Student: The target is dUTP diphosphatase from an unclassified Desulfotomaculum.

Target sequence: MSCNSVKINAIPLQHIVALPKYAHEDGGDAAADAFAAVIEPVDILPGETCIIPLGFKIQVPDGFMLAILARSGLAAEGIQVPNSPGVVDGNYRGEVCALLYNSLRDKVFTVSRGDRICQVALIPVFNIKWNVVNELPETSRGAGGFGSTGTDIK

Starting minibinder: MAGYVLVIYRDGEVRIERAEEPDRAMYRVYQEDGRGVRQVIYAPTREAAEAALRRFRRRHPEIFRRR

The two are predicted to dock like this:
Amino acid sequence: MSCNSVKINAIPLQHIVALPKYAHEDGGDAAADAFAAVIEPVDILPGETCIIPLGFKIQVPDGFMLAILARSGLAAEGIQVPNSPGVVDGNYRGEVCALLYNSLRDKVFTVSRGDRICQVALIPVFNIKWNVVNELPETSRGAGGFGSTGTDIK
Amino acid sequence: MAGYVLVIYRDGEVRIERAEEPDRAMYRVYQEDGRGVRQVIYAPTREAAEAALRRFRRRHPEIFRRR
Repeated sequence: MSCNSVKINAIPLQHIVALPKYAHEDGGDAAADAFAAVIEPVDILPGETCIIPLGFKIQVPDGFMLAILARSGLAAEGIQVPNSPGVVDGNYRGEVCALLYNSLRDKVFTVSRGDRICQVALIPVFNIKWNVVNELPETSRGAGGFGSTGTDIK
Repeated sequence: MAGYVLVIYRDGEVRIERAEEPDRAMYRVYQEDGRGVRQVIYAPTREAAEAALRRFRRRHPEIFRRR
């Protein structure tokens, strides 16, 4: 039994490798690894941004989004998610995909079928109702001018 | 942010389209034609998209040859 789980409807497509998987079974991971569902390897040349399918559709529940995040190992090798985080919300019913950008100057990055190319996380989201005011309450930091060289606030 | 989306199909068809929201346009390509799509590449200008196509054709000439 996991107290951090949300049940979500998903449709695996014919080309899927696997639904995203958490690395650790104890439920401590914030994000699950997602697998490239390409048929042929896709080369992402230096400076290119490509879209890579993940092979499934998802029904994101109201009040949540699915975030698509870079993996730290790939980010260290120069492969970025340029719209990080990617946002999938409850209005989207297409195939979940990741955008990948190759920031290296002279090295091609090849995405092979089944590569762990990004992570996904389910994140609660809230709309903002703005309450416009003329001033904000002071805080100890905002009012705490000690010392020898404060900047005057006018 | 506007840009261009280069779509390369497995049968050698190619499209370059201007998009006001390129990320949404790239997703729609997979929604509409995912089975026949070989690769989709973003470029900030049409010239960059055409250069990317030339690089792709050099790397994958077999896709553009008719049997």

All structures and outcomes here are computed rather than measured, with each effect judged by comparing scores for predicted interfaces.

The first trial is R38E+V40M+R59K. The binder's Arg38 touches the target's Glu40 and Pro41, Val40 rests on Ile51, and Arg59 pairs with Asp43 beside Leu45. What happens?

Tutor: The variant is far inferior by the score, with no reliable placement on the target. Putting a negative charge beside the target's Glu40 may contribute, though the three mutations cannot be separated.

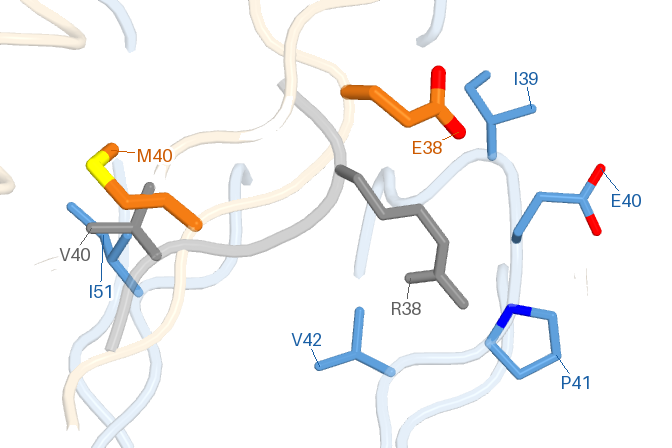
V40M and R38E near the target's Glu40, Pro41 and Ile51, with old side chains gray, new ones orange and target residues blue. These views use one predicted model apiece and draw its polar contacts as dashes; the discussion ignores those that don't recur across predictions.

Student: What about D23F+Y30W+R38W? The binder's Asp23 grazes the target's Leu99, Tyr30 lies against Ile51, Pro53 and Cys97, and Arg38 meets Glu40 and Pro41.

Tutor: It is predicted to bind more weakly. Phe23 reaches the target's Pro82, Asn83 and Leu99, and Trp30 adds a hydrogen bond to Glu95. Trp38, however, loses the hydrogen bond to Pro41's backbone and brings no positive charge to Glu40, which may outweigh those gains.

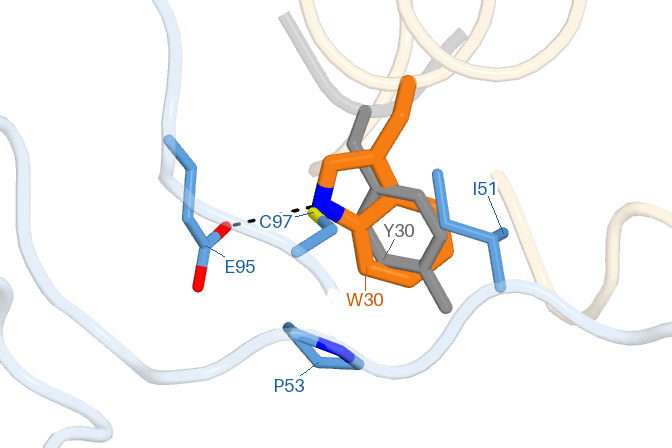
Y30W with the target's Ile51, Pro53, Glu95 and Cys97.

Student: In R10L+M26K+Y42R, the binder changes Arg10, salt-bridged to the target's Glu40; Met26, against Cys50, Ile51 and Leu99; and Tyr42, backbone-paired with Thr49.

Tutor: These mutations are predicted to destabilize the complex greatly, and its arrangement becomes uncertain. Plausibly, leucine forfeits a charge pair while lysine brings charge into a greasy patch.

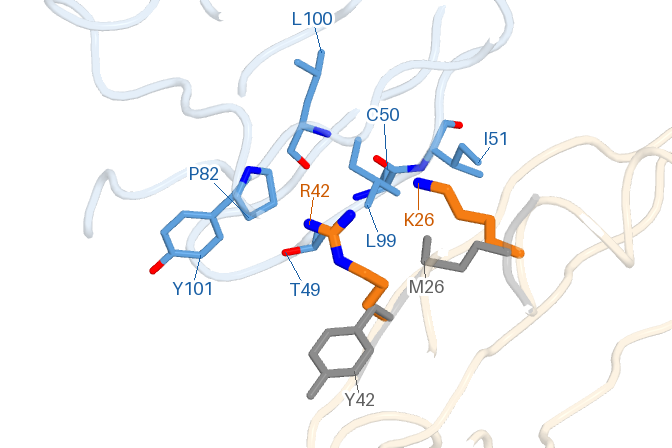
M26K and Y42R laid onto the earlier pose, near the target's Thr49, Cys50, Ile51 and Leu99.

Student: How does D23L+Y30P+R59K fare? The binder's Asp23 skims the target's Leu99, Tyr30 covers Ile51, Pro53 and Cys97, and Arg59 pairs with Asp43.

Tutor: Predicted binding is much weaker, without a trustworthy pose. Proline is a likely culprit, since it removes the ring and tends to disrupt a helix like this first one.

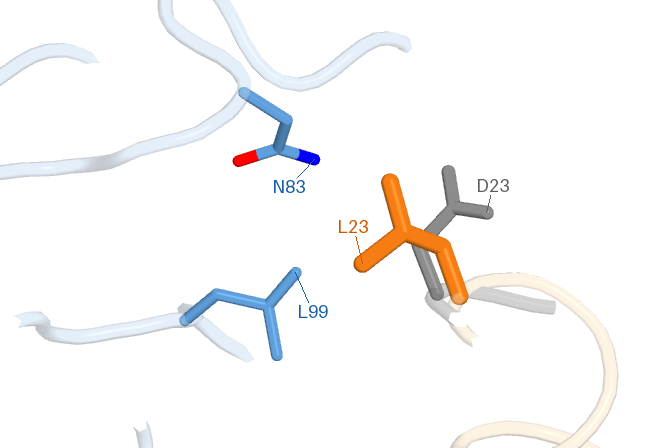
D23L with the target's Asn83 and Leu99.

Student: Then comes Y27F+Y42T+A52K. The binder's Tyr27 touches the target's Ile51 and Tyr92 and hydrogen-bonds to Cys97's backbone. Tyr42 lies along Thr49, and Ala52 brushes Glu48.

Tutor: By the score it is far inferior. No dependable complex emerges, so contacts cannot tell us which mutation matters.

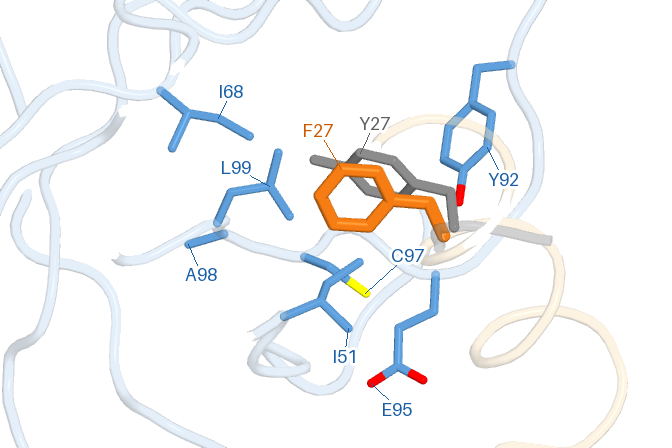
Y27F laid onto the earlier pose, near the target's Ile51, Tyr92 and Cys97.

Student: And D23Y+Y27Q+Q39F? The binder's Asp23 borders the target's Leu99, Tyr27 sits among Ile51, Tyr92 and Cys97, and Gln39 touches Val42 and hydrogen-bonds to Asp43's backbone.

Tutor: Again the prediction is much weaker binding and no clear placement. Losing both the ring at 27 and the polar amide at 39 could explain it.

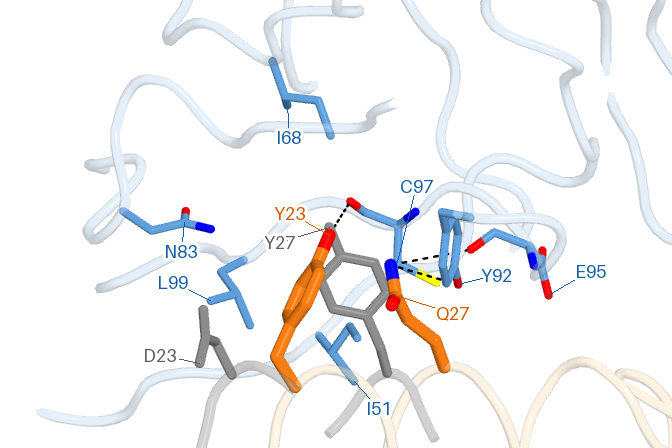
Y27Q and D23Y near the target's Ile51, Asn83, Tyr92 and Leu99.

Student: R10A+R38K+Y42E changes both binder arginines beside the target's Glu40, plus the tyrosine along Thr49.

Tutor: That is inferior by the score. Lys38 forms a salt bridge with Glu40, but Ala10 loses touch with the target. Glu42 keeps the backbone hydrogen bond to Thr49 without the tyrosine's packing. The lost side-chain contacts probably account for the decline.

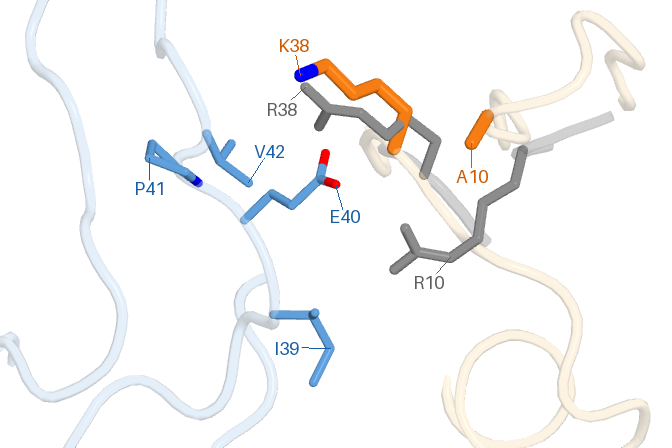
R38K and R10A near the target's Ile39, Glu40 and Pro41.

Student: What of Y27R+Y30W+I41L? The binder's two tyrosines share the target's Ile51 and Cys97, and Ile41 rests on Glu48.

Tutor: The set is predicted to destabilize the complex. Trp30 keeps its neighbors and Leu41 adds the target's Cys50, which Met26 loses. Arg27 hydrogen-bonds to Val87's backbone and still touches Tyr92, but leaves Ile51 and Cys97. Uncovering that nonpolar surface may be the cost.

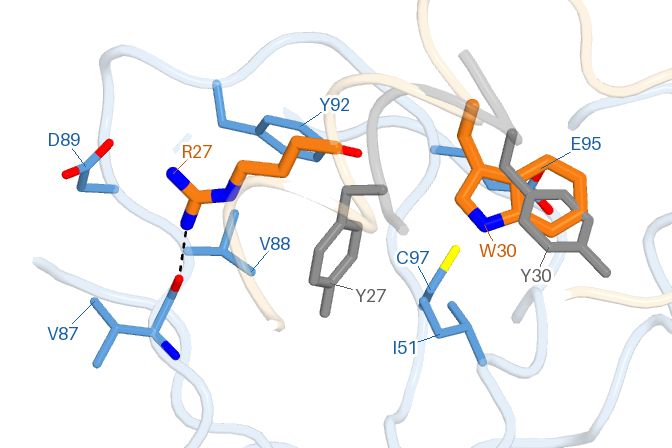
Y27R and Y30W near the target's Ile51, Val87, Tyr92 and Cys97.

Student: Y27F+Y30W+A43M changes the same two tyrosines, along with the binder's Ala43, which makes no lasting target contact.

Tutor: This variant is predicted to bind more tightly and becomes the working design. Phe27 gives up the hydrogen bond but nestles against the target's Ile51, Cys97 and Leu99. Trp30 keeps its packing and hydrogen-bonds to Glu95, Met43 reaches Gly47 and Glu48, and Arg38 now forms a salt bridge with Glu40. The rings seem to suit the nonpolar patch while methionine extends the interface. Both ring mutations also appear in earlier losing sets, so the combination matters.

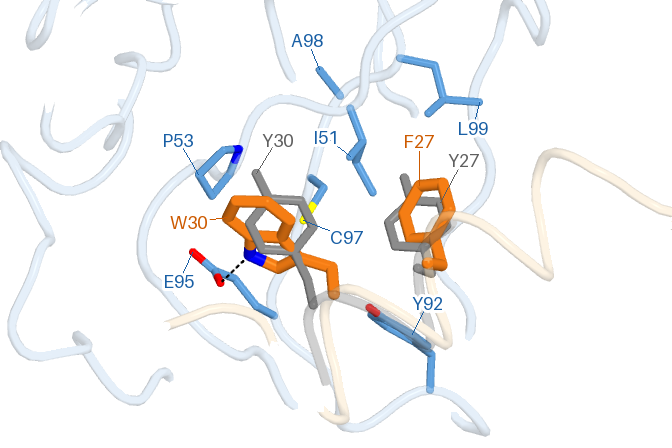
Y27F and Y30W with the target's Ile51, Pro53, Glu95, Cys97 and Leu99.

Student: On that background comes A25L+A52S+R55E. The binder's Ala25 has no persistent target contact, Ala52 grazes the target's Glu48, and Arg55 pairs with Glu48 and touches Leu45.

Tutor: It is superior by the score, so these three mutations also enter the working design. Ser52 hydrogen-bonds to Glu48, Glu55 keeps Leu45 but loses the salt bridge, and Leu25 stays off the target. Met26 loses Ile51. Serine may compensate at Glu48, but the contacts do not fully explain the gain.

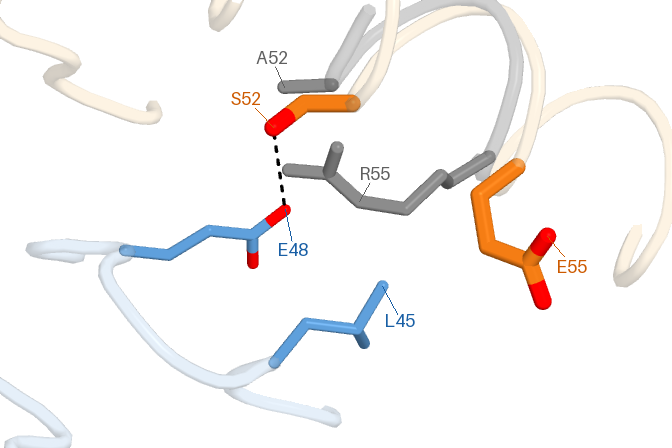
R55E and A52S with the target's Leu45 and Glu48.

Student: What does R10F+R38K+R59N do? The binder's Arg10 and Arg38 pair with the target's Glu40, and Arg59 with Asp43.

Tutor: Predicted binding is weaker than for the working design. Lys38 preserves its salt bridge, while Phe10 and Asn59 fall out of contact. These acidic target residues apparently favor positive partners.

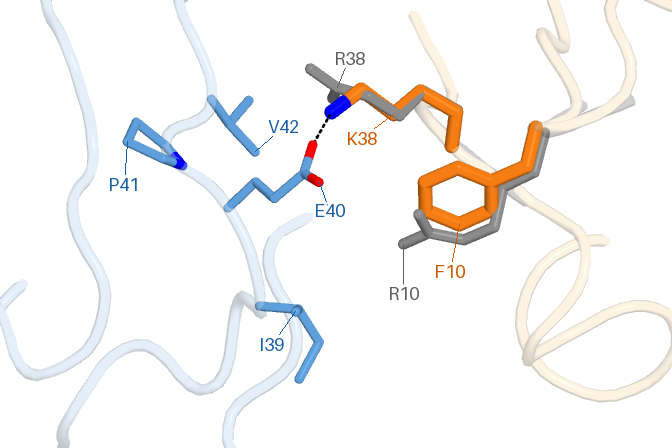
R38K and R10F near the target's Ile39 and Glu40.

Student: Consider F27R+R38V+Q39D. The binder's Phe27 contacts the target's Ile51, Cys97 and Leu99, Arg38 pairs with Glu40, and Gln39 meets Val42 and Asp43.

Tutor: A large destabilization is predicted, with no credible docked structure. The set puts charge in the nonpolar patch, removes a salt-bridge partner and adds an acid near Asp43, any of which could hurt.

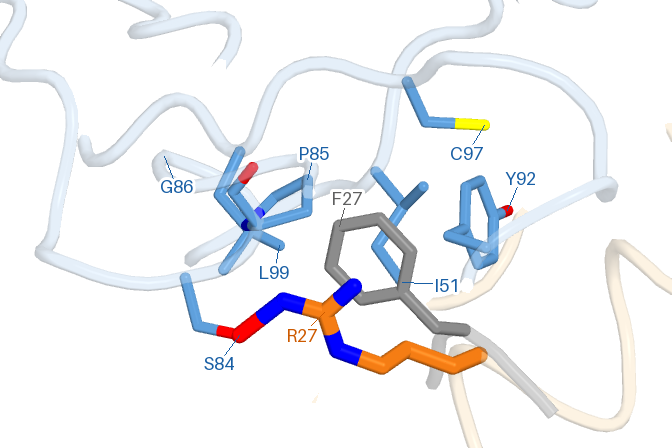
F27R near the target's Ile51, Tyr92, Cys97 and Leu99.

Student: How about R10H+M26Y+Q31M? The binder's Arg10 pairs with the target's Glu40, Met26 touches Cys50 and Leu99, and Gln31 hydrogen-bonds to Tyr92 and Glu95's backbone.

Tutor: It comes out far inferior by the score. The binder shifts: His10 only skims Glu40, Tyr26 loses the target, and Met31 touches Glu95 without hydrogen bonds. Phe27 also leaves Cys97 and Leu99, and Trp30 leaves Ile51. Perhaps Met26 and Gln31 help seat the whole helix.

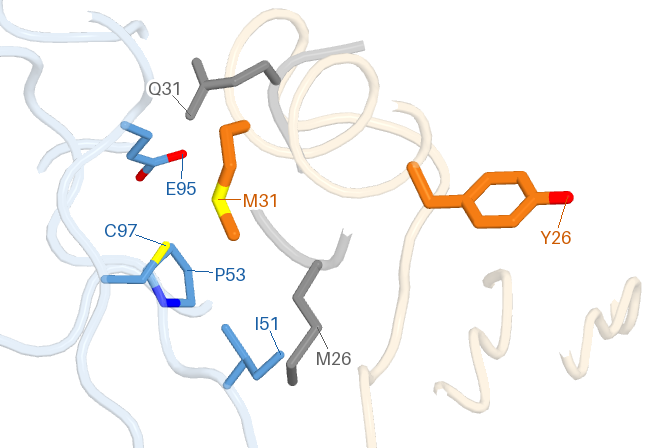
Q31M and M26Y near the target's Ile51, Glu95 and Cys97, with the old binder laid onto the new pose.

Student: F27Y+W30Y+Q31H restores both tyrosines where the binder's rings cover the target's Ile51 and Cys97, and replaces the glutamine bonded to Tyr92 and Glu95.

Tutor: The result is predicted to bind much more weakly. Tyr30 hydrogen-bonds to Ile51's backbone and keeps Pro53 and Cys97, but Tyr27 and His31 make only glancing contacts. Arg38's salt bridge goes too. Tyr27 is well seated in the starting design, so histidine or the changed background may be responsible.

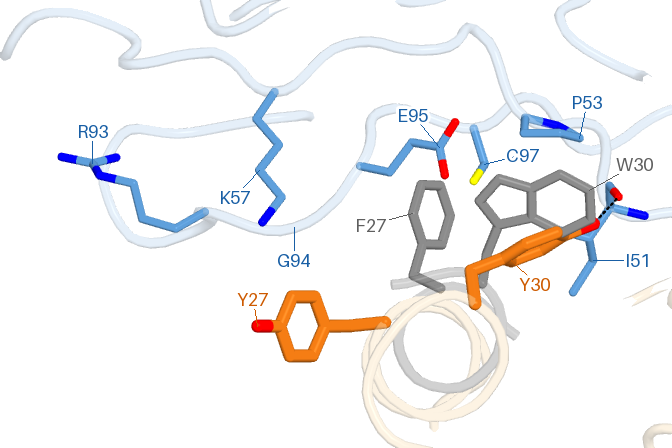
F27Y and W30Y near the target's Ile51, Pro53, Glu95 and Cys97, with the old binder laid onto the new pose.

Student: And M26G+Q31N+I41K? The binder's Met26 lies against the target's Cys50 and Leu99, Gln31 meets Tyr92, Gly94 and Glu95, and Ile41 touches Glu48.

Tutor: By the score it is greatly inferior. Asn31 retains the glutamine's contacts, and Lys41 gains a salt bridge with Glu48 and a hydrogen bond to Asp43's backbone. Gly26, though, merely brushes Ile51, and Met43 loses Gly47. Glycine probably leaves a gap and loosens the helix.

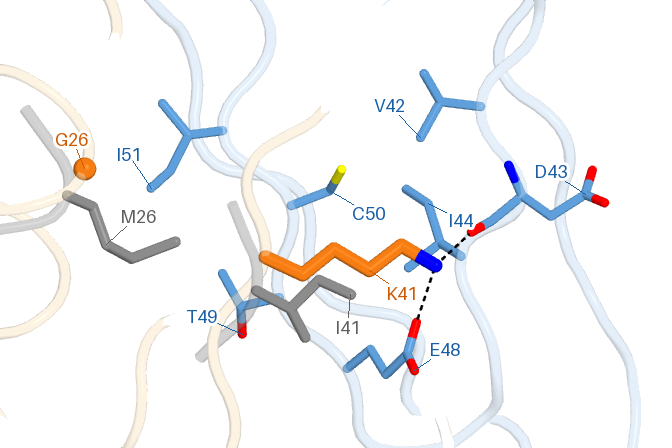
I41K and M26G near the target's Asp43, Glu48, Cys50 and Ile51.

Student: R38W+V40I+M43A falls along the binder's third strand. Arg38 pairs with the target's Glu40, Val40 has side-chain and backbone contacts with Ile51, and Met43 touches Gly47 and Glu48.

Tutor: It is predicted to destabilize the complex severely. Trp38 touches Glu40 without a salt bridge, Ile40 touches Ile51 without the backbone hydrogen bond, and Ala43 no longer reaches the target. The strand seems to lose its hold at both ends and the middle.

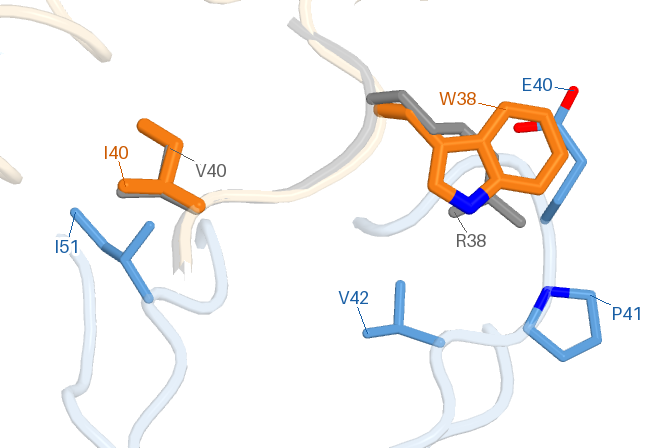
V40I and R38W near the target's Glu40 and Ile51.

Student: What follows from F27R+R38S+R59Y? The binder's Phe27 sits on the target's nonpolar patch, and the arginines pair with Glu40 and Asp43.

Tutor: Far weaker binding is predicted, and the binder finds no convincing position. Removing the ring and two charge pairs together is a plausible cause.

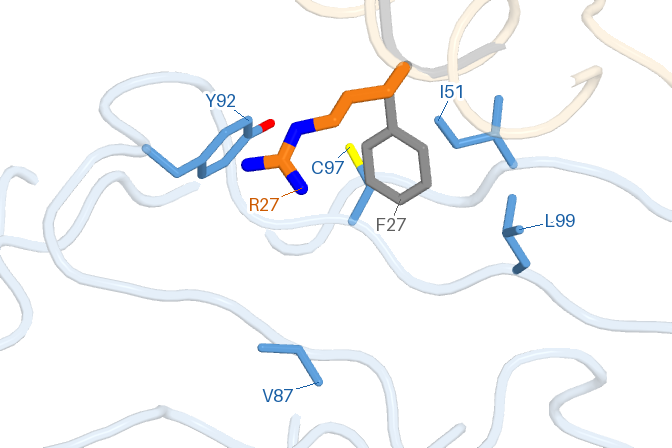
F27R laid onto the earlier pose, near the target's Ile51, Cys97 and Leu99.

Student: And R38F+Q39G+Y42W? The binder's Arg38 pairs with the target's Glu40, Gln39 meets Val42 and Asp43, and Tyr42 runs along Thr49.

Tutor: This is far inferior by the score. Trp42 preserves both the packing and the backbone bond with Thr49, but Phe38 hardly reaches Glu40 and Gly39 loses its contacts. That points toward positions 38 and 39 without separating them.

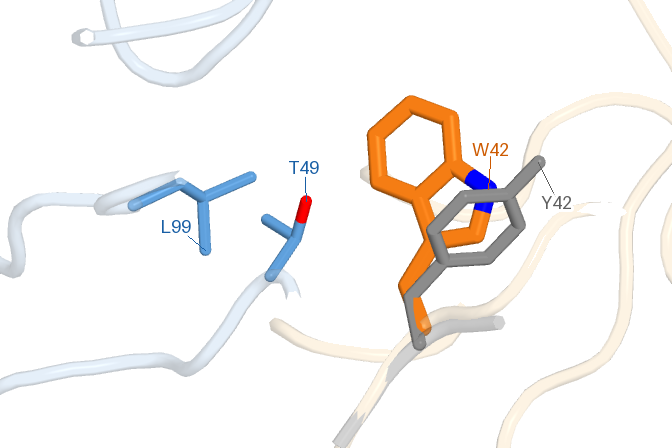
Y42W with the target's Thr49 and Leu99.

Student: Which design is best overall?

Tutor: The working design carrying A25L+Y27F+Y30W+A43M+A52S+R55E. It is far superior to the start by the score, and its interface is confidently predicted.

Final sequence: MAGYVLVIYRDGEVRIERAEEPDRLMFRVWQEDGRGVRQVIYMPTREAAEASLREFRRRHPEIFRRR

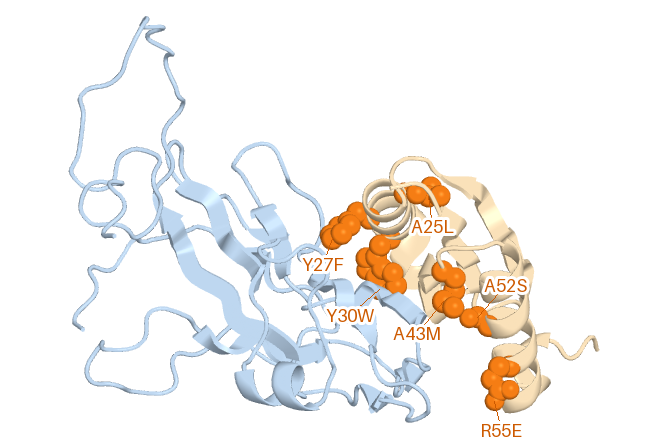
The final complex, with the target pale blue, the binder pale orange and side chains that differ from the start as orange spheres.

Student: So what does this target want from a binder?

Tutor: The predictions favor a helix that covers the target's Cys50, Ile51, Pro53, Cys97 and Leu99 with nonpolar side chains: methionine at binder position 26, phenylalanine at 27 and tryptophan at 30. An amide at 31 supplies hydrogen bonds to Tyr92 and Glu95.

They also favor a strand paired with the target's Thr49 and Ile51 through Tyr42 and Val40, with Gln39 reaching Asp43's backbone and Ile41 and Met43 against Glu48. Around the edge, they prefer arginines at 10 and 38 for the target's Glu40 and at 59 for Asp43, while the binder's Ser52 offers Glu48 a hydrogen bond.

They disfavor charge at 26 or 27, glycine or proline in the contacting helix, and stripping those three arginines of positive charge. Because every trial combines mutations, these preferences are inferences from patterns, and none is isolated.